# Nanobody variants against YjcQ

The target is the YjcQ protein from Bacillota: MSAKETMDIIFQILERLEKAMDEEQFNWEKEISHEALDISETRWTLIIEMMEENNLIKGLNIDRGAKGDISISIHSPRIRLQGLNFLIENSQTAKVINAAKLLKDTVPGL

The starting binder is a nanobody, numbered sequentially rather than by an antibody scheme: QVQLQESGGGLVQPGGSLRLSCAASGTILSDNTVGWYRQAPGKERELVASILRDGVKLYAESVEGRFTISRDNVKNTLYLQMNSLKPEDTAMYYCRDRTRDSWGQGTQVTVSS

The two are predicted to dock like this:
């Protein structure tokens, strides 16, 4: 999986959490589990850790034991303000990049 | 054919403990994402605890610090140690092999004076 594909997963998580801001209950298993995102459990854990460490999300308690074993307690996953900013800034940048690529591809004249 | 059989439920007083067991056949629990779900009357089934294939354990907020999920790979059996039980833990508890999308028949846990 490329860095772009990993970033796409992060965007999906943030988008789903943003849409859930109006909901009383959020079914994290249905919306943002590794199965819902169609990724490996190992990649999911790393992504969740990165997002929590970078203050994009909250509502998870990640404990690392003395032997490196990991336990994640899922309280109420929520998007943080930094996650909203991340989503907006990177979505607009992706659109500009894609638009520039499309213009380049349509120039050749066949 | 996957078969999951729960046991160890029962009636217990608040503050008490129970240990649930889930014996599996037709699947190897250590290869799969496995867990415990519960359903109280009139509510949807909810995740209680899970072990992912890489060994990461997930817990619902409502049971954090009170319940411990574990697995015995030799016996091919999943466990849920339930401590400091509360009346709101009253539910039918189900073992699930999420990788095989298989469920057990459930075992009743009732926490009441």
């Amino acid at each position: 999986m490329s860095a772009k594909e990993t970033m796409d997963i992060i965007f999906q998580i943030l988008e789903r959490l943003e849409k859930a801001m109006d909901e009383e209950q959020f079914n994290w298993e249905k919306e943002i589990s590794h199965e819902a995102l169609d990724i490996s459990e190992t990649r999911w854990t790393l992504i969740i850790e990165m997002m929590e460490e970078n203050n994009l999300i909250k509502g998870l308690n990640i404990d690392r034991g003395a032997k490196g074993d990991i336990s994640i307690s899922i309280h109420s996953p929520r998007i943080r303000l930094q996650g909203l900013n991340f989503l907006i800034e990177n979505s607009q940048t992706a659109k500009v990049i894609n638009a520039a690529k499309l213009l380049k591809d349509t120039v050749p004249g066949l | 054919q996957v078969q999951l059989q729960e046991s160890g439920g029962g009636l217990v007083q608040p503050g008490g403990s129970l240990r649930l067991s889930c014996a599996a056949s037709g699947t190897i629990l250590s290869d799969n994402t496995v867990g415990w779900y519960r359903q109280a009357p009139g509510k949807e089934r909810e995740l209680v605890a899970s072990i992912l294939r890489d060994g990461v354990k997930l817990y619902a907020e409502s049971v954090e610090g009170r319940f411990t999920i574990s697995r015995d790979n030799v016996k091919n059996t999943l466990y849920l140690q339930m401590n400091s039980l509360k009346p709101e833990d009253t539910a039918m508890y189900y073992c699930r092999d999420r990788t095989r999308d298989s469920w057990g028949q459930g075992t009743q846990v009732t926490v009441s004076s």

Every structure and binding outcome here is a computed prediction, and nothing has been measured.

## D54M

The starting nanobody is our first template, the design against which a variant is compared. This mutation replaces Asp54 in its CDR2 with methionine. The template has no reliable placement on the target, so we cannot say what the aspartate touches.

With D54M, the binder is predicted to bind less readily. The variant cannot be placed reliably either, which leaves no contacts to explain the drop, and we keep the template.

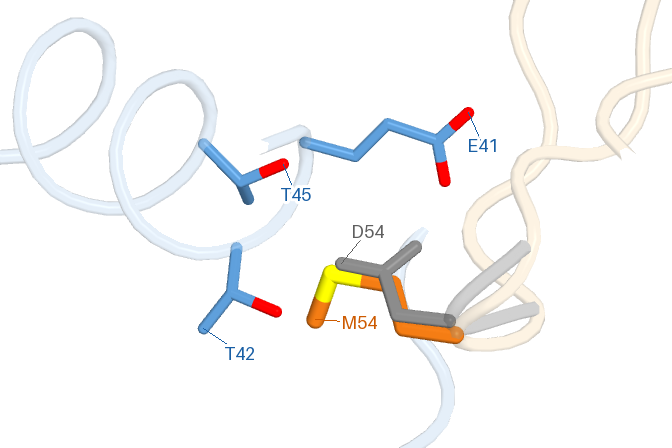
D54M near target Glu41, Thr42 and Thr45, with the old side chain gray, the new one orange and target residues blue, as in all close-ups. In every panel, a dashed line is a polar contact in that particular model; the description keeps to bonds found in a majority of the models.

## V56F + L58M

Two hydrophobic CDR2 residues change together, Val56 to phenylalanine and Leu58 to methionine. Neither has an assignable partner in the template.

The models suggest this variant binds less avidly. Its position on the target remains uncertain, and we cannot apportion the loss between the mutations. Both are dropped.

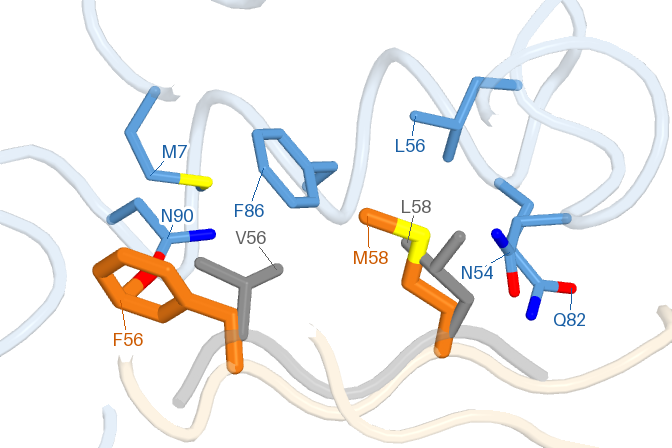
V56F + L58M, with the old binder laid onto the new pose, near target Met7, Asn54, Leu56, Gln82, Phe86 and Asn90.

## G55M + K57M

Methionines replace Gly55 and Lys57 in CDR2, again with no dependable starting contacts.

After these mutations, the binder is expected to bind about as before. It still has no settled pose, so this says little about what either position tolerates. The template stays.

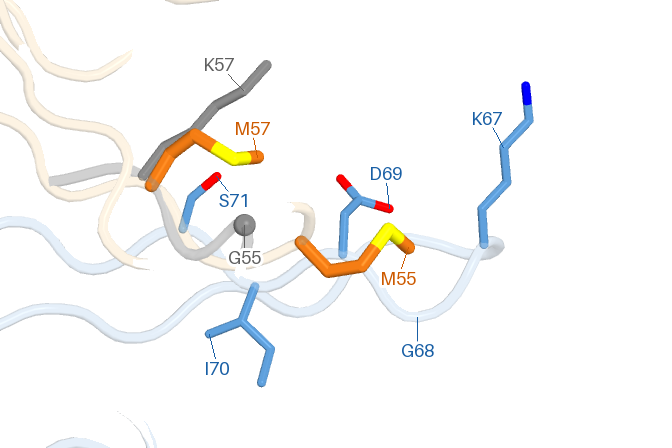
G55M + K57M beside target Lys67, Gly68, Asp69, Ile70 and Ser71.

## D54I

The binder's Asp54, whose partners are still undefined, becomes isoleucine.

With D54I, the predicted hold on the target tightens. A credible pose emerges, in which Ile54 lies against the target's helical Glu41 and makes a backbone hydrogen bond to it. Removing a negative charge beside a glutamate plausibly helps, but methionine removes it too, so the compact, β-branched shape of isoleucine probably matters. This variant becomes the template.

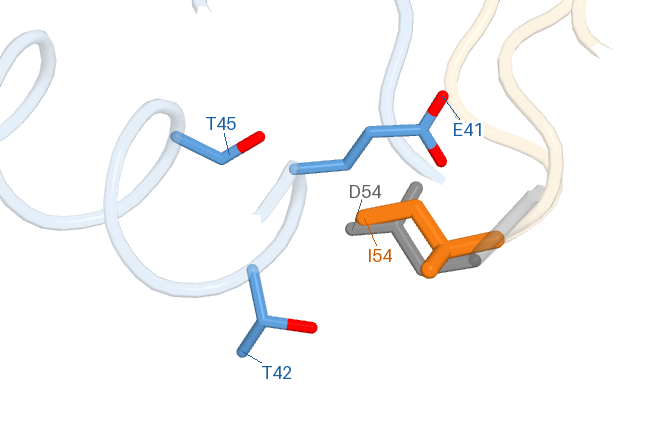
D54I beside target Glu41, Thr42 and Thr45.

## I54L

Leucine replaces the binder's Ile54, the residue resting on target Glu41 and bonded to it through the backbone.

Carrying I54L, the binder is predicted to bind far less readily, and the defined pose disappears. The two side chains are isomers, so hydrophobicity alone cannot account for this. Branching next to the backbone may hold the loop in a shape that suits Glu41. We keep isoleucine.

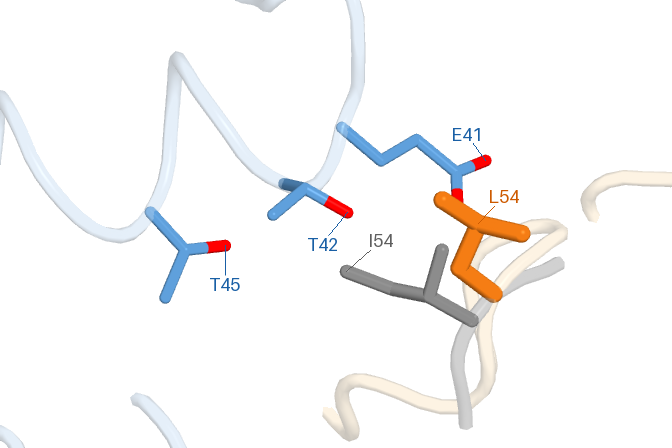
I54L beside target Glu41, Thr42 and Thr45.

## R98L

Arg98 in the binder's CDR3 becomes leucine. The arginine lies against target Glu29 and Glu35 and forms salt bridges with both.

With R98L, the binder may well bind about as avidly as before, according to the prediction. Leu98 only grazes the glutamates, but the binder's Arg96 picks up a salt bridge with Glu29, which may compensate. The template is unchanged.

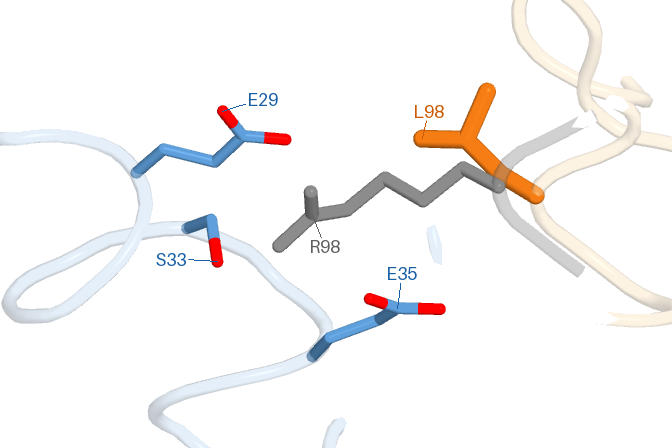
R98L beside target Glu29, Ser33 and Glu35.

## V56F

This time the binder's Val56 becomes phenylalanine on its own. In the template, valine nestles against Ile70 and Ile72 on a target strand.

After V56F, the binder is expected to bind much more loosely. No reliable pose survives. The likeliest reading is that an aromatic ring is too bulky for the space beside those isoleucines, and valine stays.

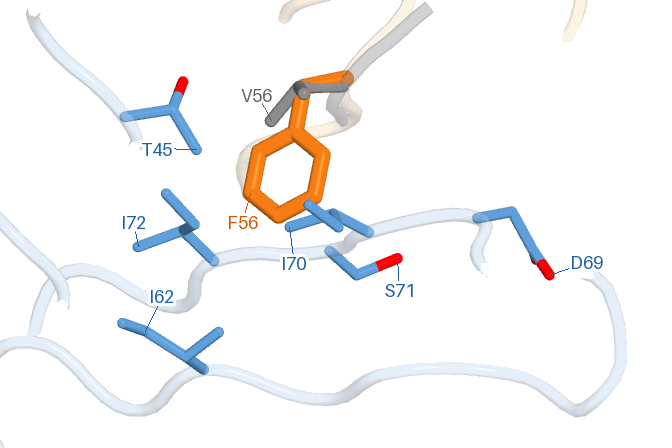
V56F, with the variant laid onto the earlier design's pose, near target Thr45, Ile62, Asp69, Ile70, Ser71 and Ile72.

## T33N + L52F

Thr33 in CDR1 becomes asparagine, and Leu52 in CDR2 becomes phenylalanine. Both old residues engage target Glu41, the threonine by a hydrogen bond and the leucine by packing.

With this pair, the modelled grip on the target tightens greatly. Asn33 hydrogen-bonds to target His34 and Glu35, while Phe52 spreads across His34, Glu41 and Trp44. Elsewhere in the binder, Arg96 gains a salt bridge with Glu29, and Arg53 gives up its packing and salt bridge with Glu41. A broad ring should suit a patch lined by histidine and tryptophan, though the mutations share the credit. Both enter the template.

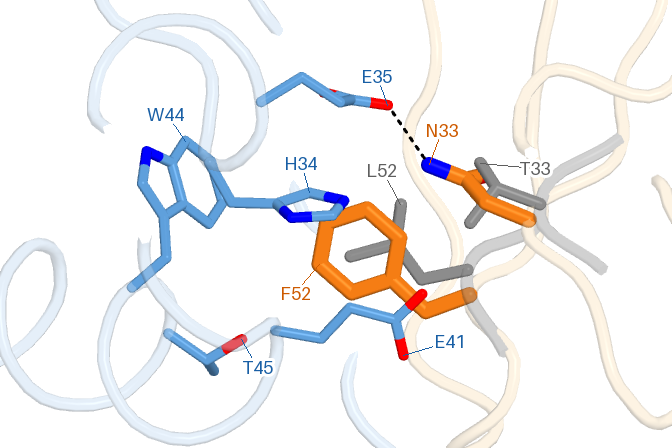
T33N + L52F among target His34, Glu35, Glu41, Trp44 and Thr45.

## F52G + R98L

Glycine replaces the binder's Phe52, which covers target His34, Glu41 and Trp44. Leucine replaces Arg98, which leans on Glu29 and pairs with both Glu29 and Glu35.

This variant is predicted to bind far less readily. Gly52 hardly reaches Glu41 and Leu98 merely brushes the other glutamates, although the binder's Val56 gains packing and a backbone hydrogen bond with Glu41. Since R98L was tolerated earlier, I suspect the missing ring, but that was on a different template. Neither mutation is kept.

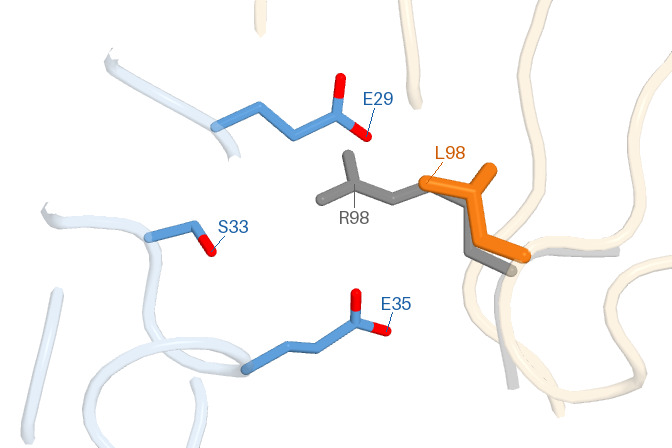
The R98L mutation beside target Glu29, Ser33 and Glu35.

## I54P

Proline replaces the binder's Ile54, which now contacts target Thr42 as well as Glu41 and retains its backbone hydrogen bond to the glutamate.

With I54P, the models point to much less avid binding. Pro54 makes no lasting contact. The binder's Arg53 loses its backbone bond to Glu41, and Asn33 loses its bonds to His34 and Glu35. In exchange, Arg53 settles against Glu41 and Thr42, and Gly55 bonds to the Ile70 backbone. Proline lacks an amide hydrogen and restricts the chain, so it probably reshapes the loop. Ile54 stays.

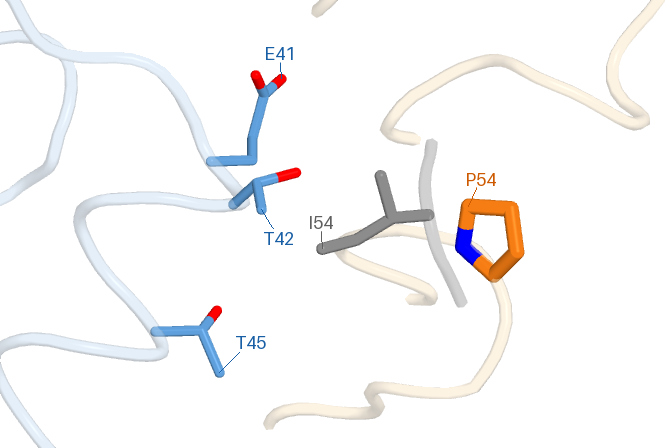
I54P beside target Glu41, Thr42 and Thr45.

## K57N

The binder's Lys57 becomes asparagine. Its main chain hydrogen-bonds to that of target Ile70 and Ile72, as neighbouring β-strands do.

After K57N, the binder is expected to bind much more loosely. Yet Asn57 preserves those bonds and adds contact with target Ser71, while the binder's Arg98 stops packing against Glu29. The contacts do not really explain so large a drop, though asparagine's weaker preference for strands might contribute. We keep lysine.

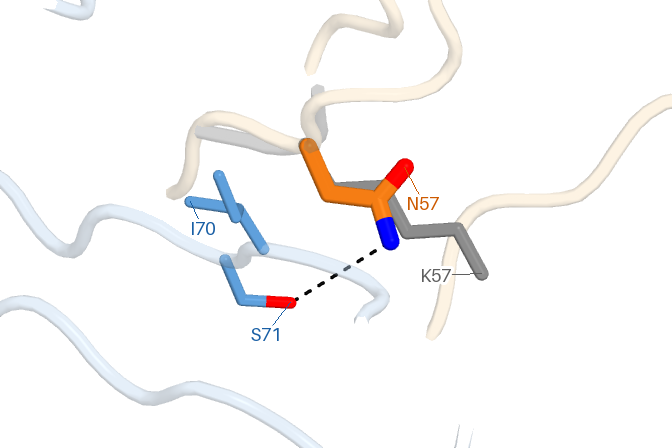
K57N beside target Ile70 and Ser71.

## N33M + G55L

Methionine replaces the binder's Asn33, which hydrogen-bonds to target His34 and Glu35. Leucine replaces Gly55, which only skims Ile70.

With these mutations, the computed hold loosens sharply, and the binder can no longer be placed with confidence. Methionine may crowd a polar site, or the CDR2 turn may need glycine's flexibility. This variant cannot separate the two, and both are discarded.

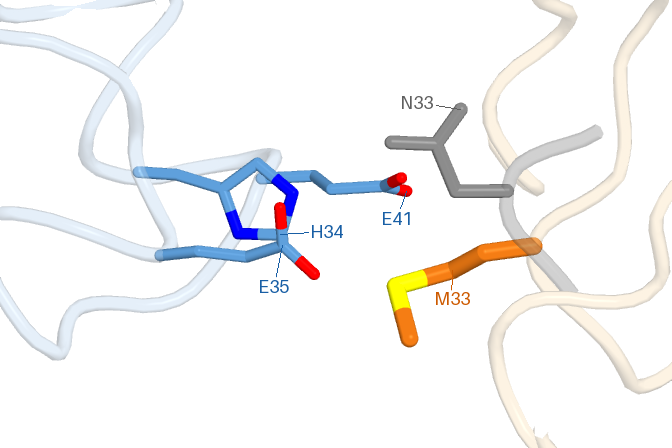
The N33M mutation beside target His34, Glu35 and Glu41.

## N33A + Y59E

The binder's Asn33, bonded to target His34 and Glu35, now becomes alanine. Tyr59 in CDR2, whose main chain pairs with target Ile72 and Ile74, becomes glutamate.

So modified, the binder is predicted to bind more readily. Ala33 makes only glancing contact with His34 and Glu41. Glu59 keeps the backbone pairing, and also lies against target Ser73 and hydrogen-bonds to it. Meanwhile, the binder's Glu64 stops packing against Ser73, and Arg98 lets go of Glu29. A carboxylate is a good partner for a serine hydroxyl, which may explain the gain, but neither mutation is tested alone. Both join the template.

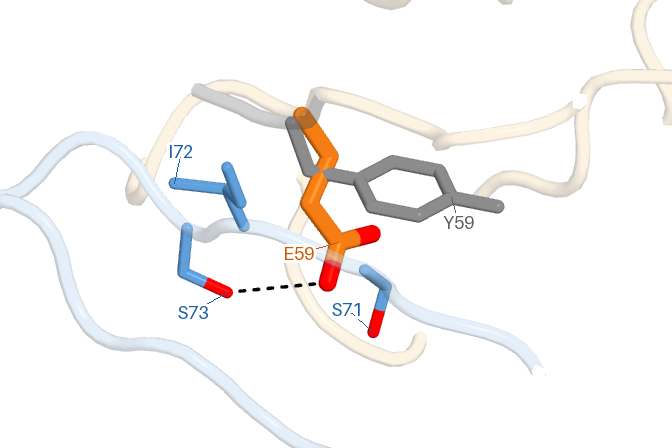
The Y59E mutation beside target Ser71, Ile72 and Ser73.

## F52Q + R98K

Glutamine replaces the binder's Phe52, seated on target His34, Glu41 and Trp44. Lysine replaces Arg98, which retains its salt bridge with Glu35.

With this pair, the binder is modelled as binding far less avidly, and it has no dependable pose. Lysine preserves the charge whereas glutamine gives up the aromatic surface, so position 52 is the likelier cause, though that is not isolated. The template stands.

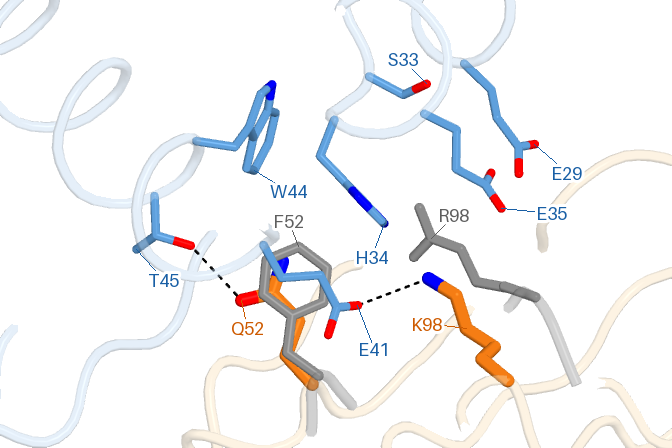
F52Q + R98K among target Glu29, Ser33, His34, Glu35, Glu41, Trp44 and Thr45.

## V56W

Tryptophan replaces the binder's Val56, which still sits against target Ile70 and Ile72.

After V56W, the prediction is for much looser binding, with no stable placement. This echoes phenylalanine and supports the idea that the site has little spare room. Valine is retained.

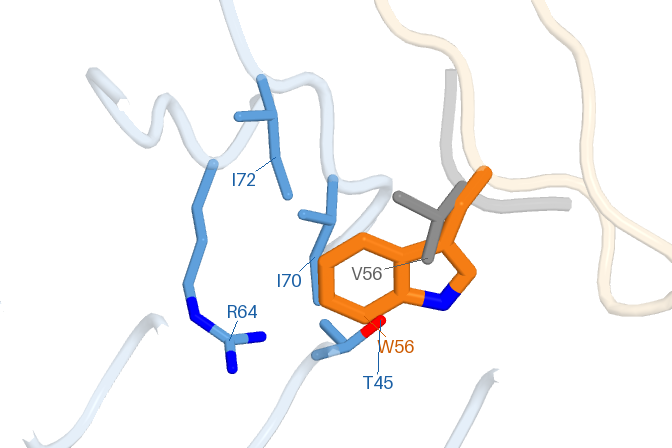
V56W, with the variant laid onto the earlier design's pose, near target Thr45, Arg64, Ile70 and Ile72.

## V56L + R96V

The binder's Val56, against target Ile70 and Ile72, becomes leucine. Arg96 in CDR3, salt-bridged to target Glu29, becomes valine.

With both mutations, the predicted hold weakens greatly and the pose again becomes uncertain. Even leucine may fit poorly at position 56, but losing the charge opposite Glu29 could equally be responsible. Neither is carried forward.

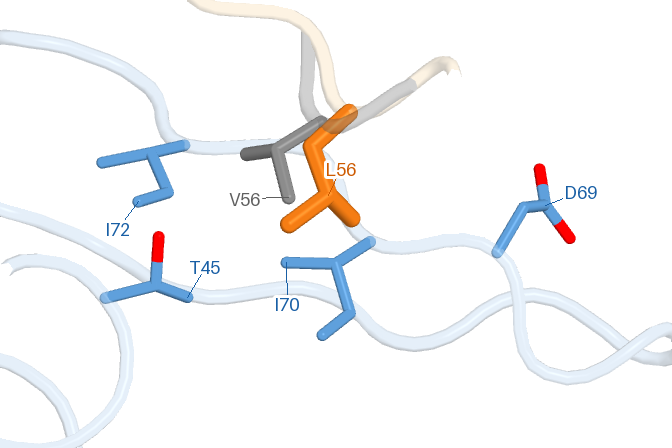
The V56L mutation, with the variant laid onto the earlier design's pose, near target Thr45, Asp69, Ile70 and Ile72.

## F52Y

Tyrosine adds a hydroxyl to the binder's Phe52 ring, which rests on target His34, Glu41 and Trp44.

Carrying F52Y, the binder is expected to bind less readily. Tyr52 keeps that packing and adds a hydrogen bond to His34. The binder's Ala33 gains packing and a backbone bond with Glu41, and Val56 reaches Thr45, but Ile54 loses both its packing and its backbone bond with Glu41. Accommodating the hydroxyl seems to shift the loop at Ile54's expense, so phenylalanine stays.

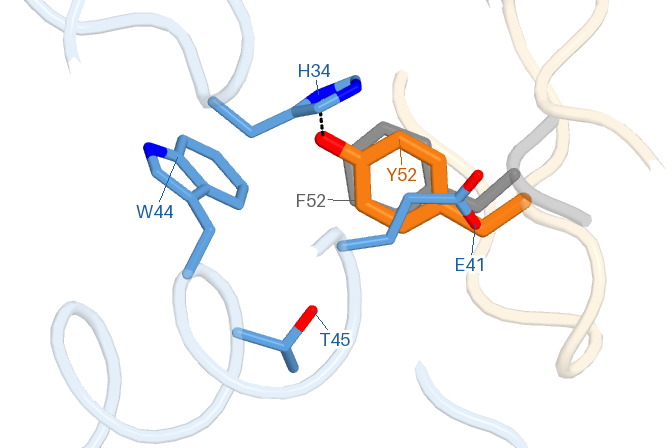
F52Y among target His34, Glu41, Trp44 and Thr45.

## The final design and what YjcQ wants

The best design is the template reached with N33A + Y59E, which differs from the start by T33A + L52F + D54I + Y59E: QVQLQESGGGLVQPGGSLRLSCAASGTILSDNAVGWYRQAPGKERELVASIFRIGVKLEAESVEGRFTISRDNVKNTLYLQMNSLKPEDTAMYYCRDRTRDSWGQGTQVTVSS

It is predicted to bind far better than the starting nanobody, although the modelled interface is only moderately confident.

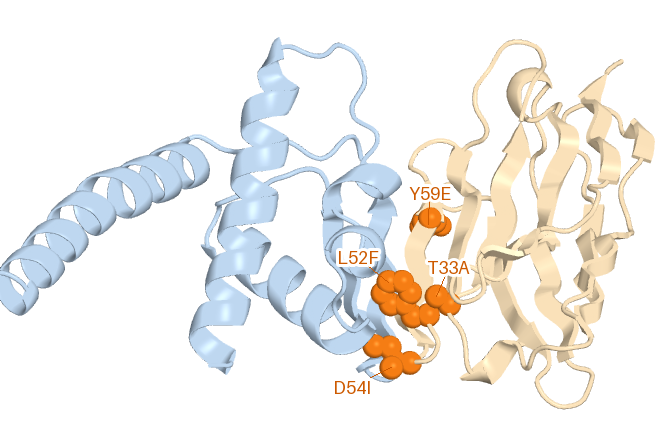
The whole final complex, with the target pale blue, the binder pale orange and side chains that differ from the start as orange spheres.

The predictions favor a CDR2 that spans the target's helical surface and its adjoining strand. On the helical side, they prefer phenylalanine at binder position 52, over His34, Glu41 and Trp44, and β-branched isoleucine at 54, against Glu41 and Thr42. Backbone hydrogen bonds from binder residues 53 and 54 to Glu41 complete this patch.

Along the strand, binder residues 57, 59 and 61 pair main chain to main chain with target Ile70, Ile72 and Ile74. Small, hydrophobic Val56 meets Ile70 and Ile72, and Leu58 meets Trp44 and Ile72. The binder's Glu59, Glu61 and Glu64 supply polar partners for target Ser73 and His75.

Positive charge appears to suit the target's Glu29 and Glu35, met by binder Arg96 and Arg98 respectively, although Arg98 was dispensable in an earlier template. Framework Tyr37 and Leu47 add contacts with target Glu29 and Trp28, but neither was varied. Alanine suffices at binder position 33, at least alongside Glu59.

The predictions disfavor aromatic bulk at 56, leucine, methionine or proline at 54, asparagine at 57 and tyrosine at 52. Removing the ring at 52 or replacing Gly55 with leucine also looks risky, though those mutations were only seen in pairs. An added contact is not enough here when it disturbs the fit of CDR2.